# Fitting a helical minibinder to a CHRD domain

The surface in question belongs to a CHRD domain-containing protein from Pedobacter. It consists of several strands and an adjoining acidic loop, and the binder meant to cover it is a helical protein of 70 residues.

Target: MKRTIYILLIIVTAFSACKKEDKIQPIDITGVTYSANATYRGLPVILQLKFYSNGDATIQAFPDSKTVTLRYLIEDPNSENTTLMIGGTLDKTLSVDGFISGEYIAWKAAISRLKYNTNIAGFTADGYHFISKQ

Starting binder: SEEEREIRELAEIIEESRKFLEEFLSKIVKKYLAGEDPEQIRKALEFLRDQTKNHVEMVKELVKMIEEAL

Here is the predicted structure of the unmutated complex.
Amino acid sequence: MKRTIYILLIIVTAFSACKKEDKIQPIDITGVTYSANATYRGLPVILQLKFYSNGDATIQAFPDSKTVTLRYLIEDPNSENTTLMIGGTLDKTLSVDGFISGEYIAWKAAISRLKYNTNIAGFTADGYHFISKQ
Amino acid sequence: SEEEREIRELAEIIEESRKFLEEFLSKIVKKYLAGEDPEQIRKALEFLRDQTKNHVEMVKELVKMIEEAL
Repeated sequence: MKRTIYILLIIVTAFSACKKEDKIQPIDITGVTYSANATYRGLPVILQLKFYSNGDATIQAFPDSKTVTLRYLIEDPNSENTTLMIGGTLDKTLSVDGFISGEYIAWKAAISRLKYNTNIAGFTADGYHFISKQ
Repeated sequence: SEEEREIRELAEIIEESRKFLEEFLSKIVKKYLAGEDPEQIRKALEFLRDQTKNHVEMVKELVKMIEEAL
């Protein structure tokens, strides 16, 4: 009796997982840190982007501990190929000594994924190659 | 001079911002007329509003820089 119920529950769970794998899932870049290598005045700088469900993004230029809040939009989150848009103004005093501080950011990044995969491994925005880090 | 270079650089950024706002508004209107998801349209309009605020702040900065250079 208990073994039969357990086997049935496993089968039902497996079918549900298979159906979800065939369905297009919306892109979800939240909870992932994206890092890009950059150079400022001959010194290495690491740009880190984080994305939040409220439409906020943050950028930090390591080793600077300050962060700047930006806004983002995925134009068509159910598409396999779409555009990630990141916009905002960096405060010259908060980011890497004028590297991207005080500049208006209007970055467009082509993003691609398989239709059943919510994750984006990386993207190029304004020439910076951002790669996911977990 | 250094001030003149900074003014020209900010003006270029403002022009890039203007082009972006124009193109993005056009995309939103097309999506709305095509009957796209109202929640996605709302998110796009909120993004447009946010970027318009940033544009206004850059123009204010440019005005201040020019007034100080006079």

Every effect described here rests on a computed assessment of a predicted interface, so neither structures nor outcomes are measurements. Each step makes one or more replacements in the parent, the best design so far, and is judged against it.

## The glycine patch and the charged side chains

Problem: The starting binder has no reliable pose, so we cannot say what Asn54 and Met58, in its second helix, touch. Is complex formation favoured or disfavoured by Asn54→Leu with Met58→Gln?

Solution: Neither, by prediction, and the parent stays. Leu54 is modelled against target Gly88, Thr89 and Tyr104, and Gln58 against Tyr104. Either replacement could be masking the other's effect.

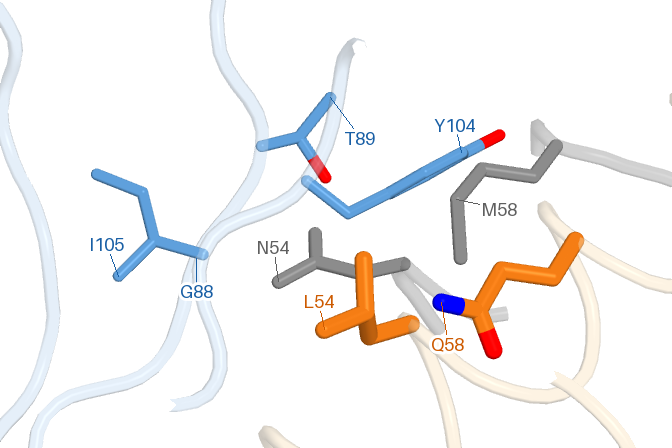
Asn54→Leu and Met58→Gln, with old side chains gray, new ones orange, and target Gly88, Thr89, Tyr104 and Ile105 blue. Each close-up shows one of several predicted models, with close polar atoms joined by dashes; the text counts only contacts that most of the models share.

Problem: In the same unplaced parent, would Asn54→Val alone disrupt binding?

Solution: No, predicted binding improves greatly, and this becomes the parent. Val54 rests on target Gly88, Thr89 and Tyr104. A compact nonpolar group plausibly suits the shallow surface a glycine leaves.

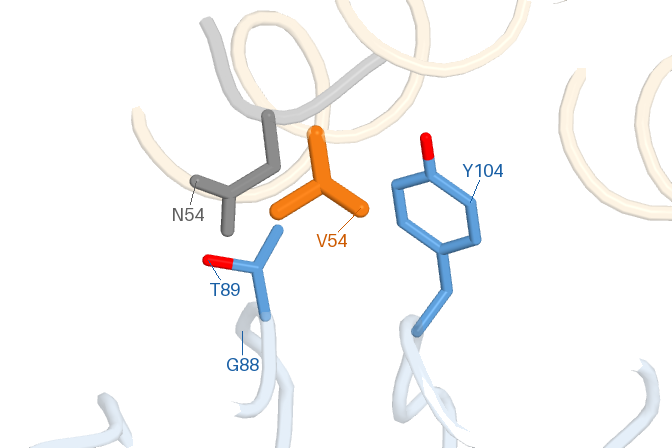
Asn54→Val beside target Gly88, Thr89 and Tyr104.

Problem: Binder Lys31, in the first helix, hydrogen-bonds to the backbone of target Glu75 and forms a salt bridge with Asp76. Does binding get worse or better with Lys31→Glu?

Solution: Much worse, the prediction says. No dependable pose remains, probably because a negative charge now faces an acidic loop.

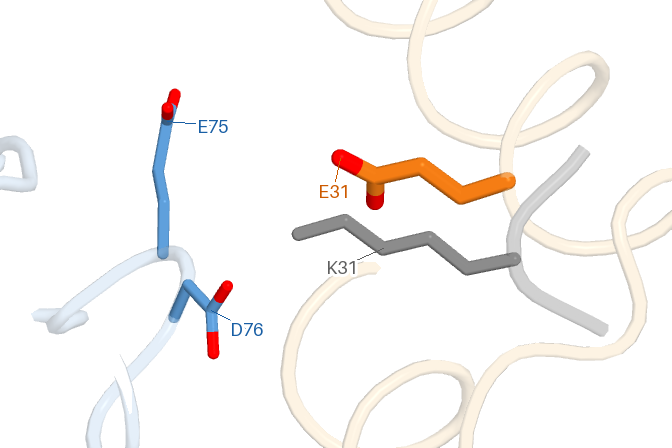
Lys31→Glu beside target Glu75 and Asp76.

Problem: Binder Leu10, in the first helix, has no lasting target contact, while Asp50, in the second, forms a salt bridge with target Arg71. Is Leu10→Phe with Asp50→Gln worth making?

Solution: Probably not; binding is predicted to fall sharply. Phe10 reaches target Tyr104, and Gln50 still touches Arg71 but cannot pair with its charge. The lost bridge is a likely cause, though this step cannot separate the replacements.

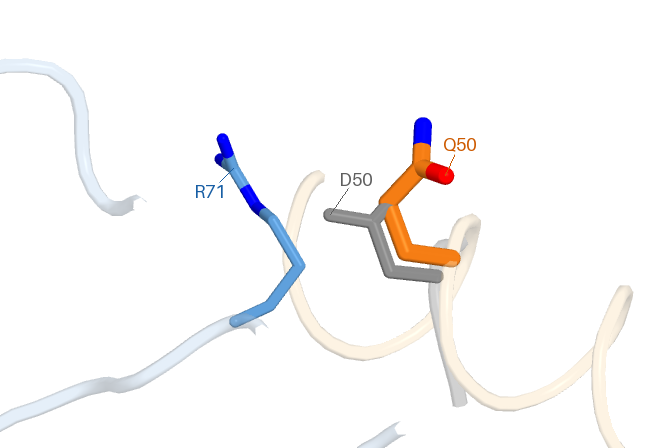
Asp50→Gln beside target Arg71.

## Along the binder's helices

Problem: Binder Phe24, in the first helix, lies against target Leu73 and Met85. Would Phe24→Leu be preferred over the parent for engaging the target?

Solution: Yes, it is predicted to bind better and is carried forward. Leu24 keeps only Met85, but binder Ile13 and Ser17 now reach target Tyr104, and binder Phe20 trades target Met85 for Ala106. The smaller side chain may let the helix settle differently.

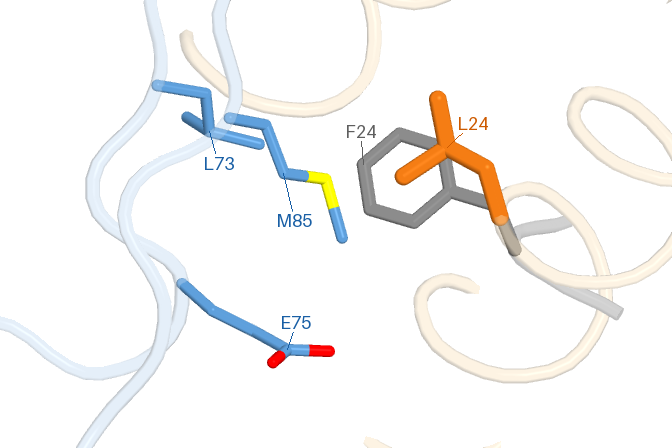
Phe24→Leu beside target Leu73, Glu75 and Met85.

Problem: Binder Leu48, in the second helix, makes no consistent target contact. What does Leu48→Tyr do to the strength of the complex?

Solution: It weakens the modelled complex greatly. Tyr48 also stays off the target, while binder Ile13 and Ser17 lose target Tyr104. Perhaps the bulky ring disturbs how the helices fit together.

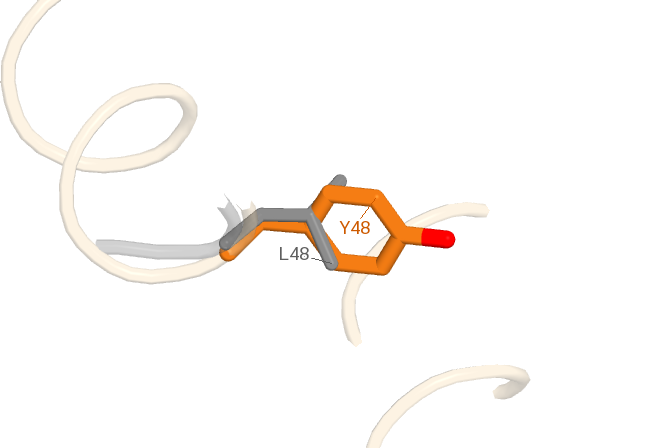
Leu48→Tyr, with no target residue near enough to draw.

Problem: Binder Gln51, in the second helix, lies over target Gly87 and hydrogen-bonds to the backbone of Gly88 and Ile105. Is complex formation favoured or disfavoured by Gln51→Ser?

Solution: Strongly disfavoured, as computed. Ser51 keeps none of these contacts. It is polar, but presumably too short to reach that backbone.

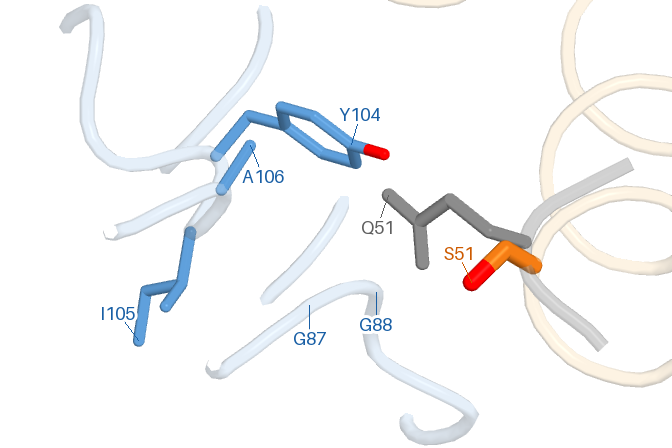
Gln51→Ser beside target Gly87, Gly88, Tyr104, Ile105 and Ala106.

Problem: Binder Phe20, in the first helix, touches target Ala106 and Lys108. Would Phe20→Asn disrupt binding?

Solution: No, predicted binding looks undisturbed, and the parent stays. Asn20 hydrogen-bonds to Lys108, and binder Leu24 and Glu61 gain contacts as Ile13, Ser17 and Lys27 lose some. The exchanges may roughly cancel.

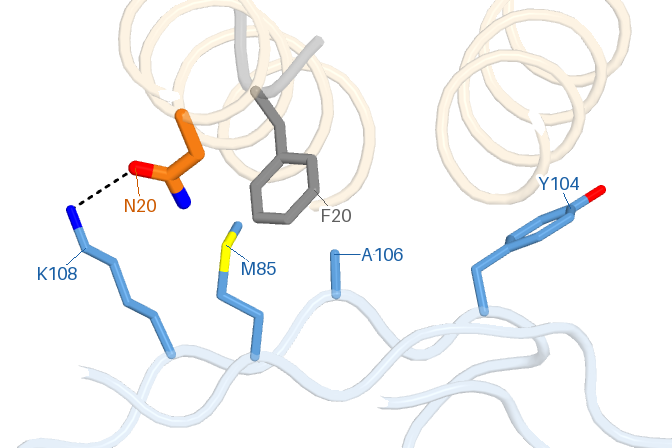
Phe20→Asn beside target Met85, Tyr104, Ala106 and Lys108.

Problem: Binder Val56, in the second helix, has no regular partner on the target. Is Val56→Glu worth it?

Solution: Probably not; binding is predicted to fall. Glu56 finds no partner either, and binder Ile13 and Ser17 leave target Tyr104. The local contacts do not explain why.

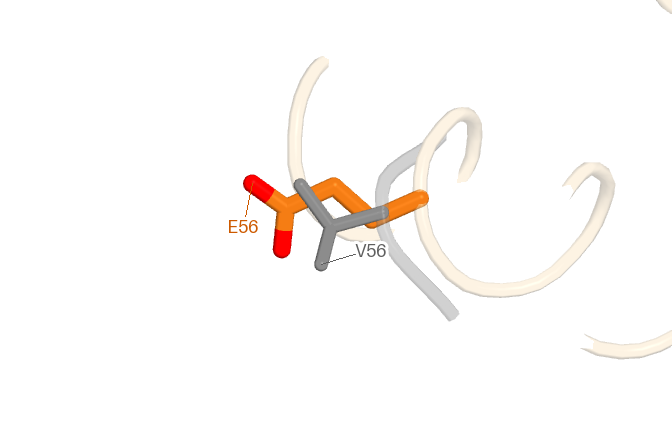
Val56→Glu, with no target residue close enough to show.

## Around the target's Arg71 and Tyr104

Problem: Recall the salt bridge between binder Asp50 and target Arg71. Would Asp50→Val be preferred over the parent?

Solution: No, the parent is expected to bind far better. Val50 touches Arg71 without pairing charges, and the pose shifts: binder Glu46 meets Arg71, binder Lys43 bonds to the backbone of target Ser53, and the first helix loses target Tyr104 and Ala106. The bridge seems to help position the binder.

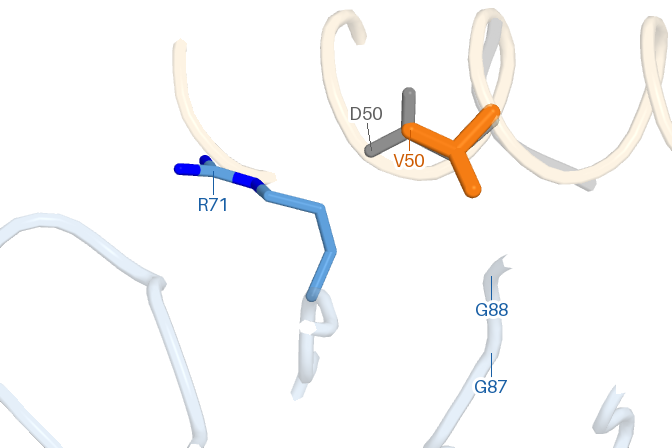
Asp50→Val beside target Arg71, Gly87 and Gly88, with the old binder laid onto the new pose.

Problem: Binder Ser17, in the first helix, sits against target Tyr104. What does Ser17→Thr do to the strength of the complex?

Solution: It weakens it severely, by prediction. Thr17 loses the tyrosine, as does binder Ile13, while binder Phe20 and Phe47 lose target Ala106 and Ile86, respectively. Threonine's branching may crowd this spot or strain the helix.

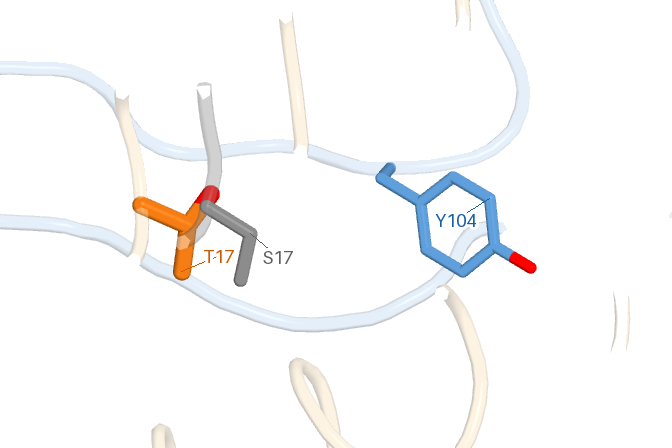
Ser17→Thr beside target Tyr104.

Problem: Binder Val54 covers target Gly88, Thr89 and Tyr104. Is complex formation favoured or disfavoured by Val54→Gly?

Solution: Heavily disfavoured in the prediction. Gly54 only grazes Tyr104. Removing the side chain probably leaves the patch uncovered, and glycine may also loosen the helix.

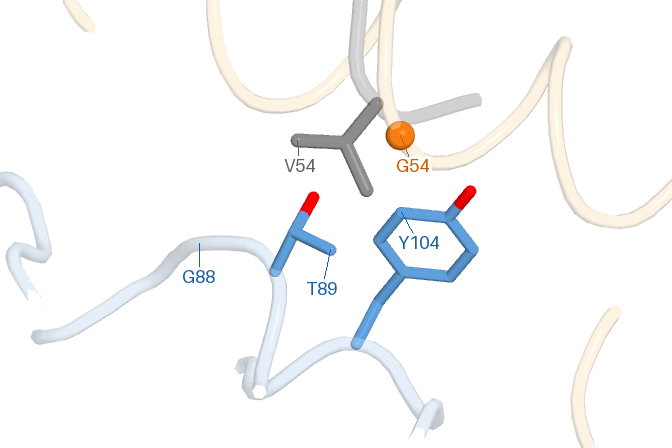
Val54→Gly beside target Gly88, Thr89 and Tyr104.

## The acidic loop and the strand leading to it

Problem: Binder Gln40, early in the second helix, hydrogen-bonds to the backbone of target Ile74 and Glu75 and touches Pro77. Would Gln40→Lys disrupt binding?

Solution: Yes, predicted binding is badly disrupted. Lys40 forms a salt bridge with target Asp76 but gives up the backbone bonds, and binder Lys31 loses its hold on the loop. The new lysine may merely take over its neighbour's partner.

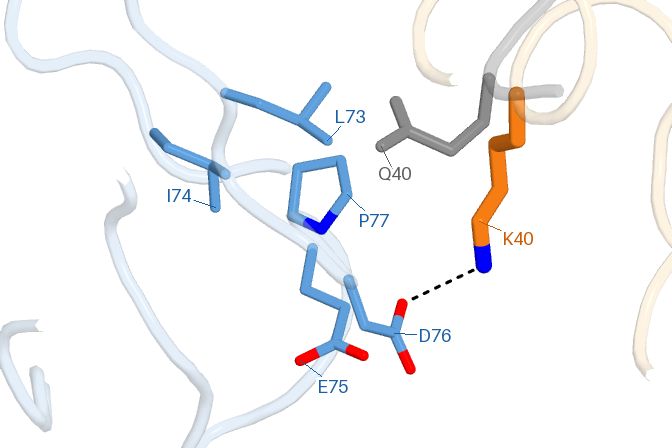
Gln40→Lys beside target Leu73, Ile74, Glu75, Asp76 and Pro77.

Problem: In the binder's second helix, Leu45 has no stable target contact and Asp50 pairs with target Arg71. Does binding get worse or better with Leu45→Ala and Asp50→Glu?

Solution: Worse, as modelled. Ala45 stays off the target, and Glu50 touches Arg71 without a salt bridge, despite its charge. Binder Gln51 loses its bond to target Ile105, and binder Val54 slips off target Gly88. The longer acid may fit poorly, though Ala45 could share the blame.

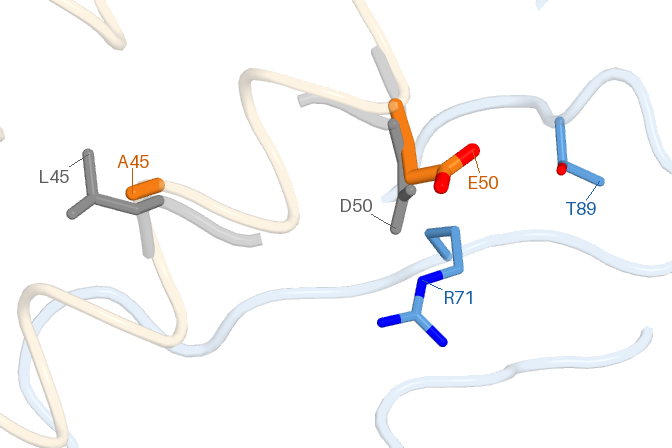
Asp50→Glu and Leu45→Ala, with target Arg71 and Thr89.

Problem: Return to binder Gln40 and its bonds to the backbone of target Ile74 and Glu75. Is Gln40→Tyr worth making?

Solution: Probably not; a large loss of binding is predicted. Tyr40 lies against target Leu73, Glu75 and Pro77 and keeps the Glu75 bond, but the first helix loses target Tyr104 and Ala106. Like lysine, tyrosine misses the Ile74 bond, suggesting that glutamine's amide is what fits here.

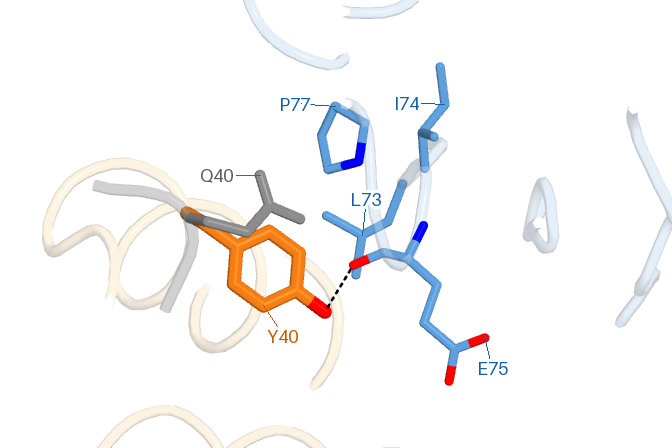
Gln40→Tyr beside target Leu73, Ile74, Glu75 and Pro77.

## The strands around the target's Met85

Problem: Binder Phe20 touches target Ala106 and Lys108, while Phe47, in the second helix, spans target Arg71, Tyr72, Leu73, Met85, Ile86 and Gly87. Would Phe20→Trp with Phe47→Tyr be preferred over the parent?

Solution: No, the parent is predicted to bind far better. The variant cannot be placed reliably. A buried hydroxyl at position 47, excess bulk at position 20, or both could be responsible.

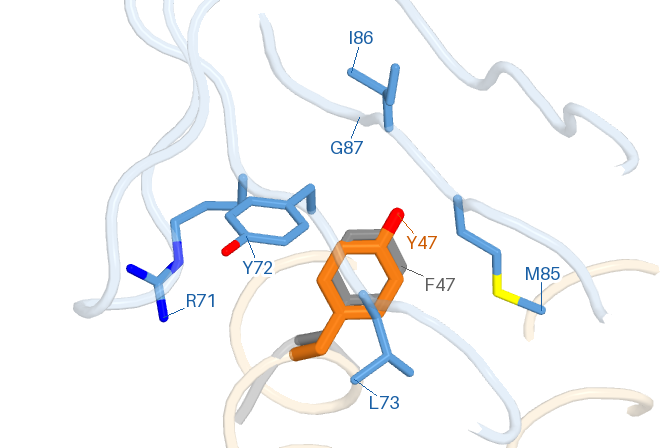
Phe47→Tyr beside target Arg71, Tyr72, Leu73, Met85, Ile86 and Gly87.

Problem: In the binder's first helix, Phe20 rests on target Ala106 and Lys108, and Leu33 has no persistent target contact. What does Phe20→Met with Leu33→Lys do to the strength of the complex?

Solution: It strengthens the modelled complex, and both replacements are kept. Met20 touches target Met85, Ala106, Trp107 and Lys108, while Lys33 stays clear. Binder Leu10 gains target Tyr104 as Ser17 loses it, binder Leu24 moves from target Met85 to Leu73, and binder Glu36 leaves the like charge of target Asp76, although binder Glu23 nears target Glu75. Flexible methionine may follow this surface better than a ring, but neither replacement is tested alone.

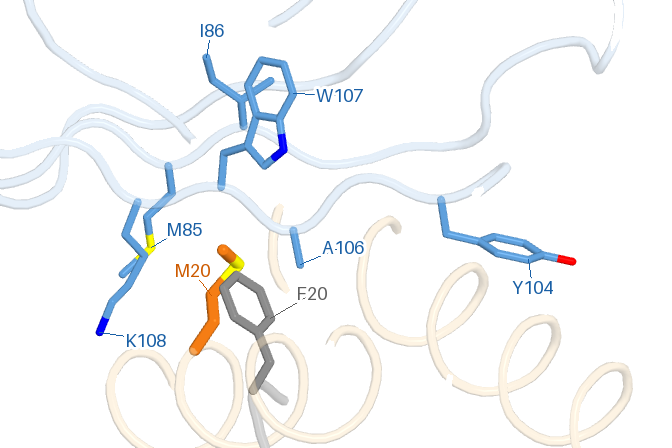
Phe20→Met beside target Met85, Ile86, Tyr104, Ala106, Trp107 and Lys108.

## The whole interface

The best design carries Asn54→Val, Phe24→Leu, Phe20→Met and Leu33→Lys, and is predicted to bind far better than the start.

Final binder: SEEEREIRELAEIIEESRKMLEELLSKIVKKYKAGEDPEQIRKALEFLRDQTKVHVEMVKELVKMIEEAL

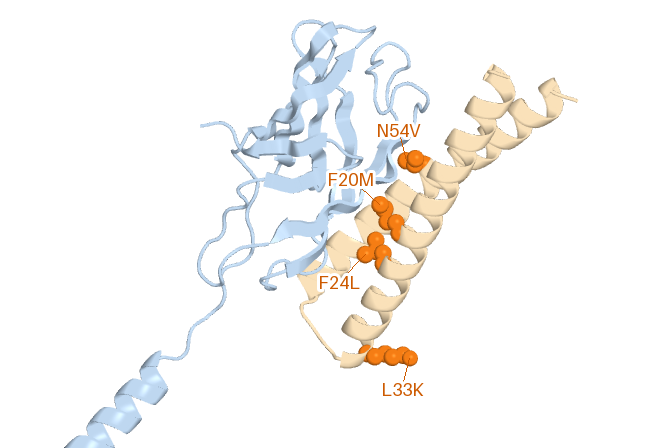
The final complex, with the target pale blue, the binder pale orange, and side chains that differ from the start as orange spheres.

What does this target want? Over its strands, the predictions favour nonpolar binder side chains: valine at 54 on target Gly88 and Thr89, leucine rather than phenylalanine at 24, and a retained Phe47 lying across the strands. Binder position 20 is more tolerant, accepting asparagine and holding methionine in the best design, where binder Leu10 and Met58 cover target Tyr104.

Around that packing, the predictions favour polar groups with a particular reach. Binder Gln40 and Gln51 bond to the target's backbone, binder Asp50 pairs with target Arg71, and binder Lys27 and Lys31 meet the acidic loop.

They disfavour an acid at binder position 31, glycine at 54, threonine at 17, and every replacement tried at 40, 50 and 51, as well as enlarging the rings at 20 and 47 together. Even positions away from the target call for care, since tyrosine at 48 and glutamate at 56 each lower predicted binding.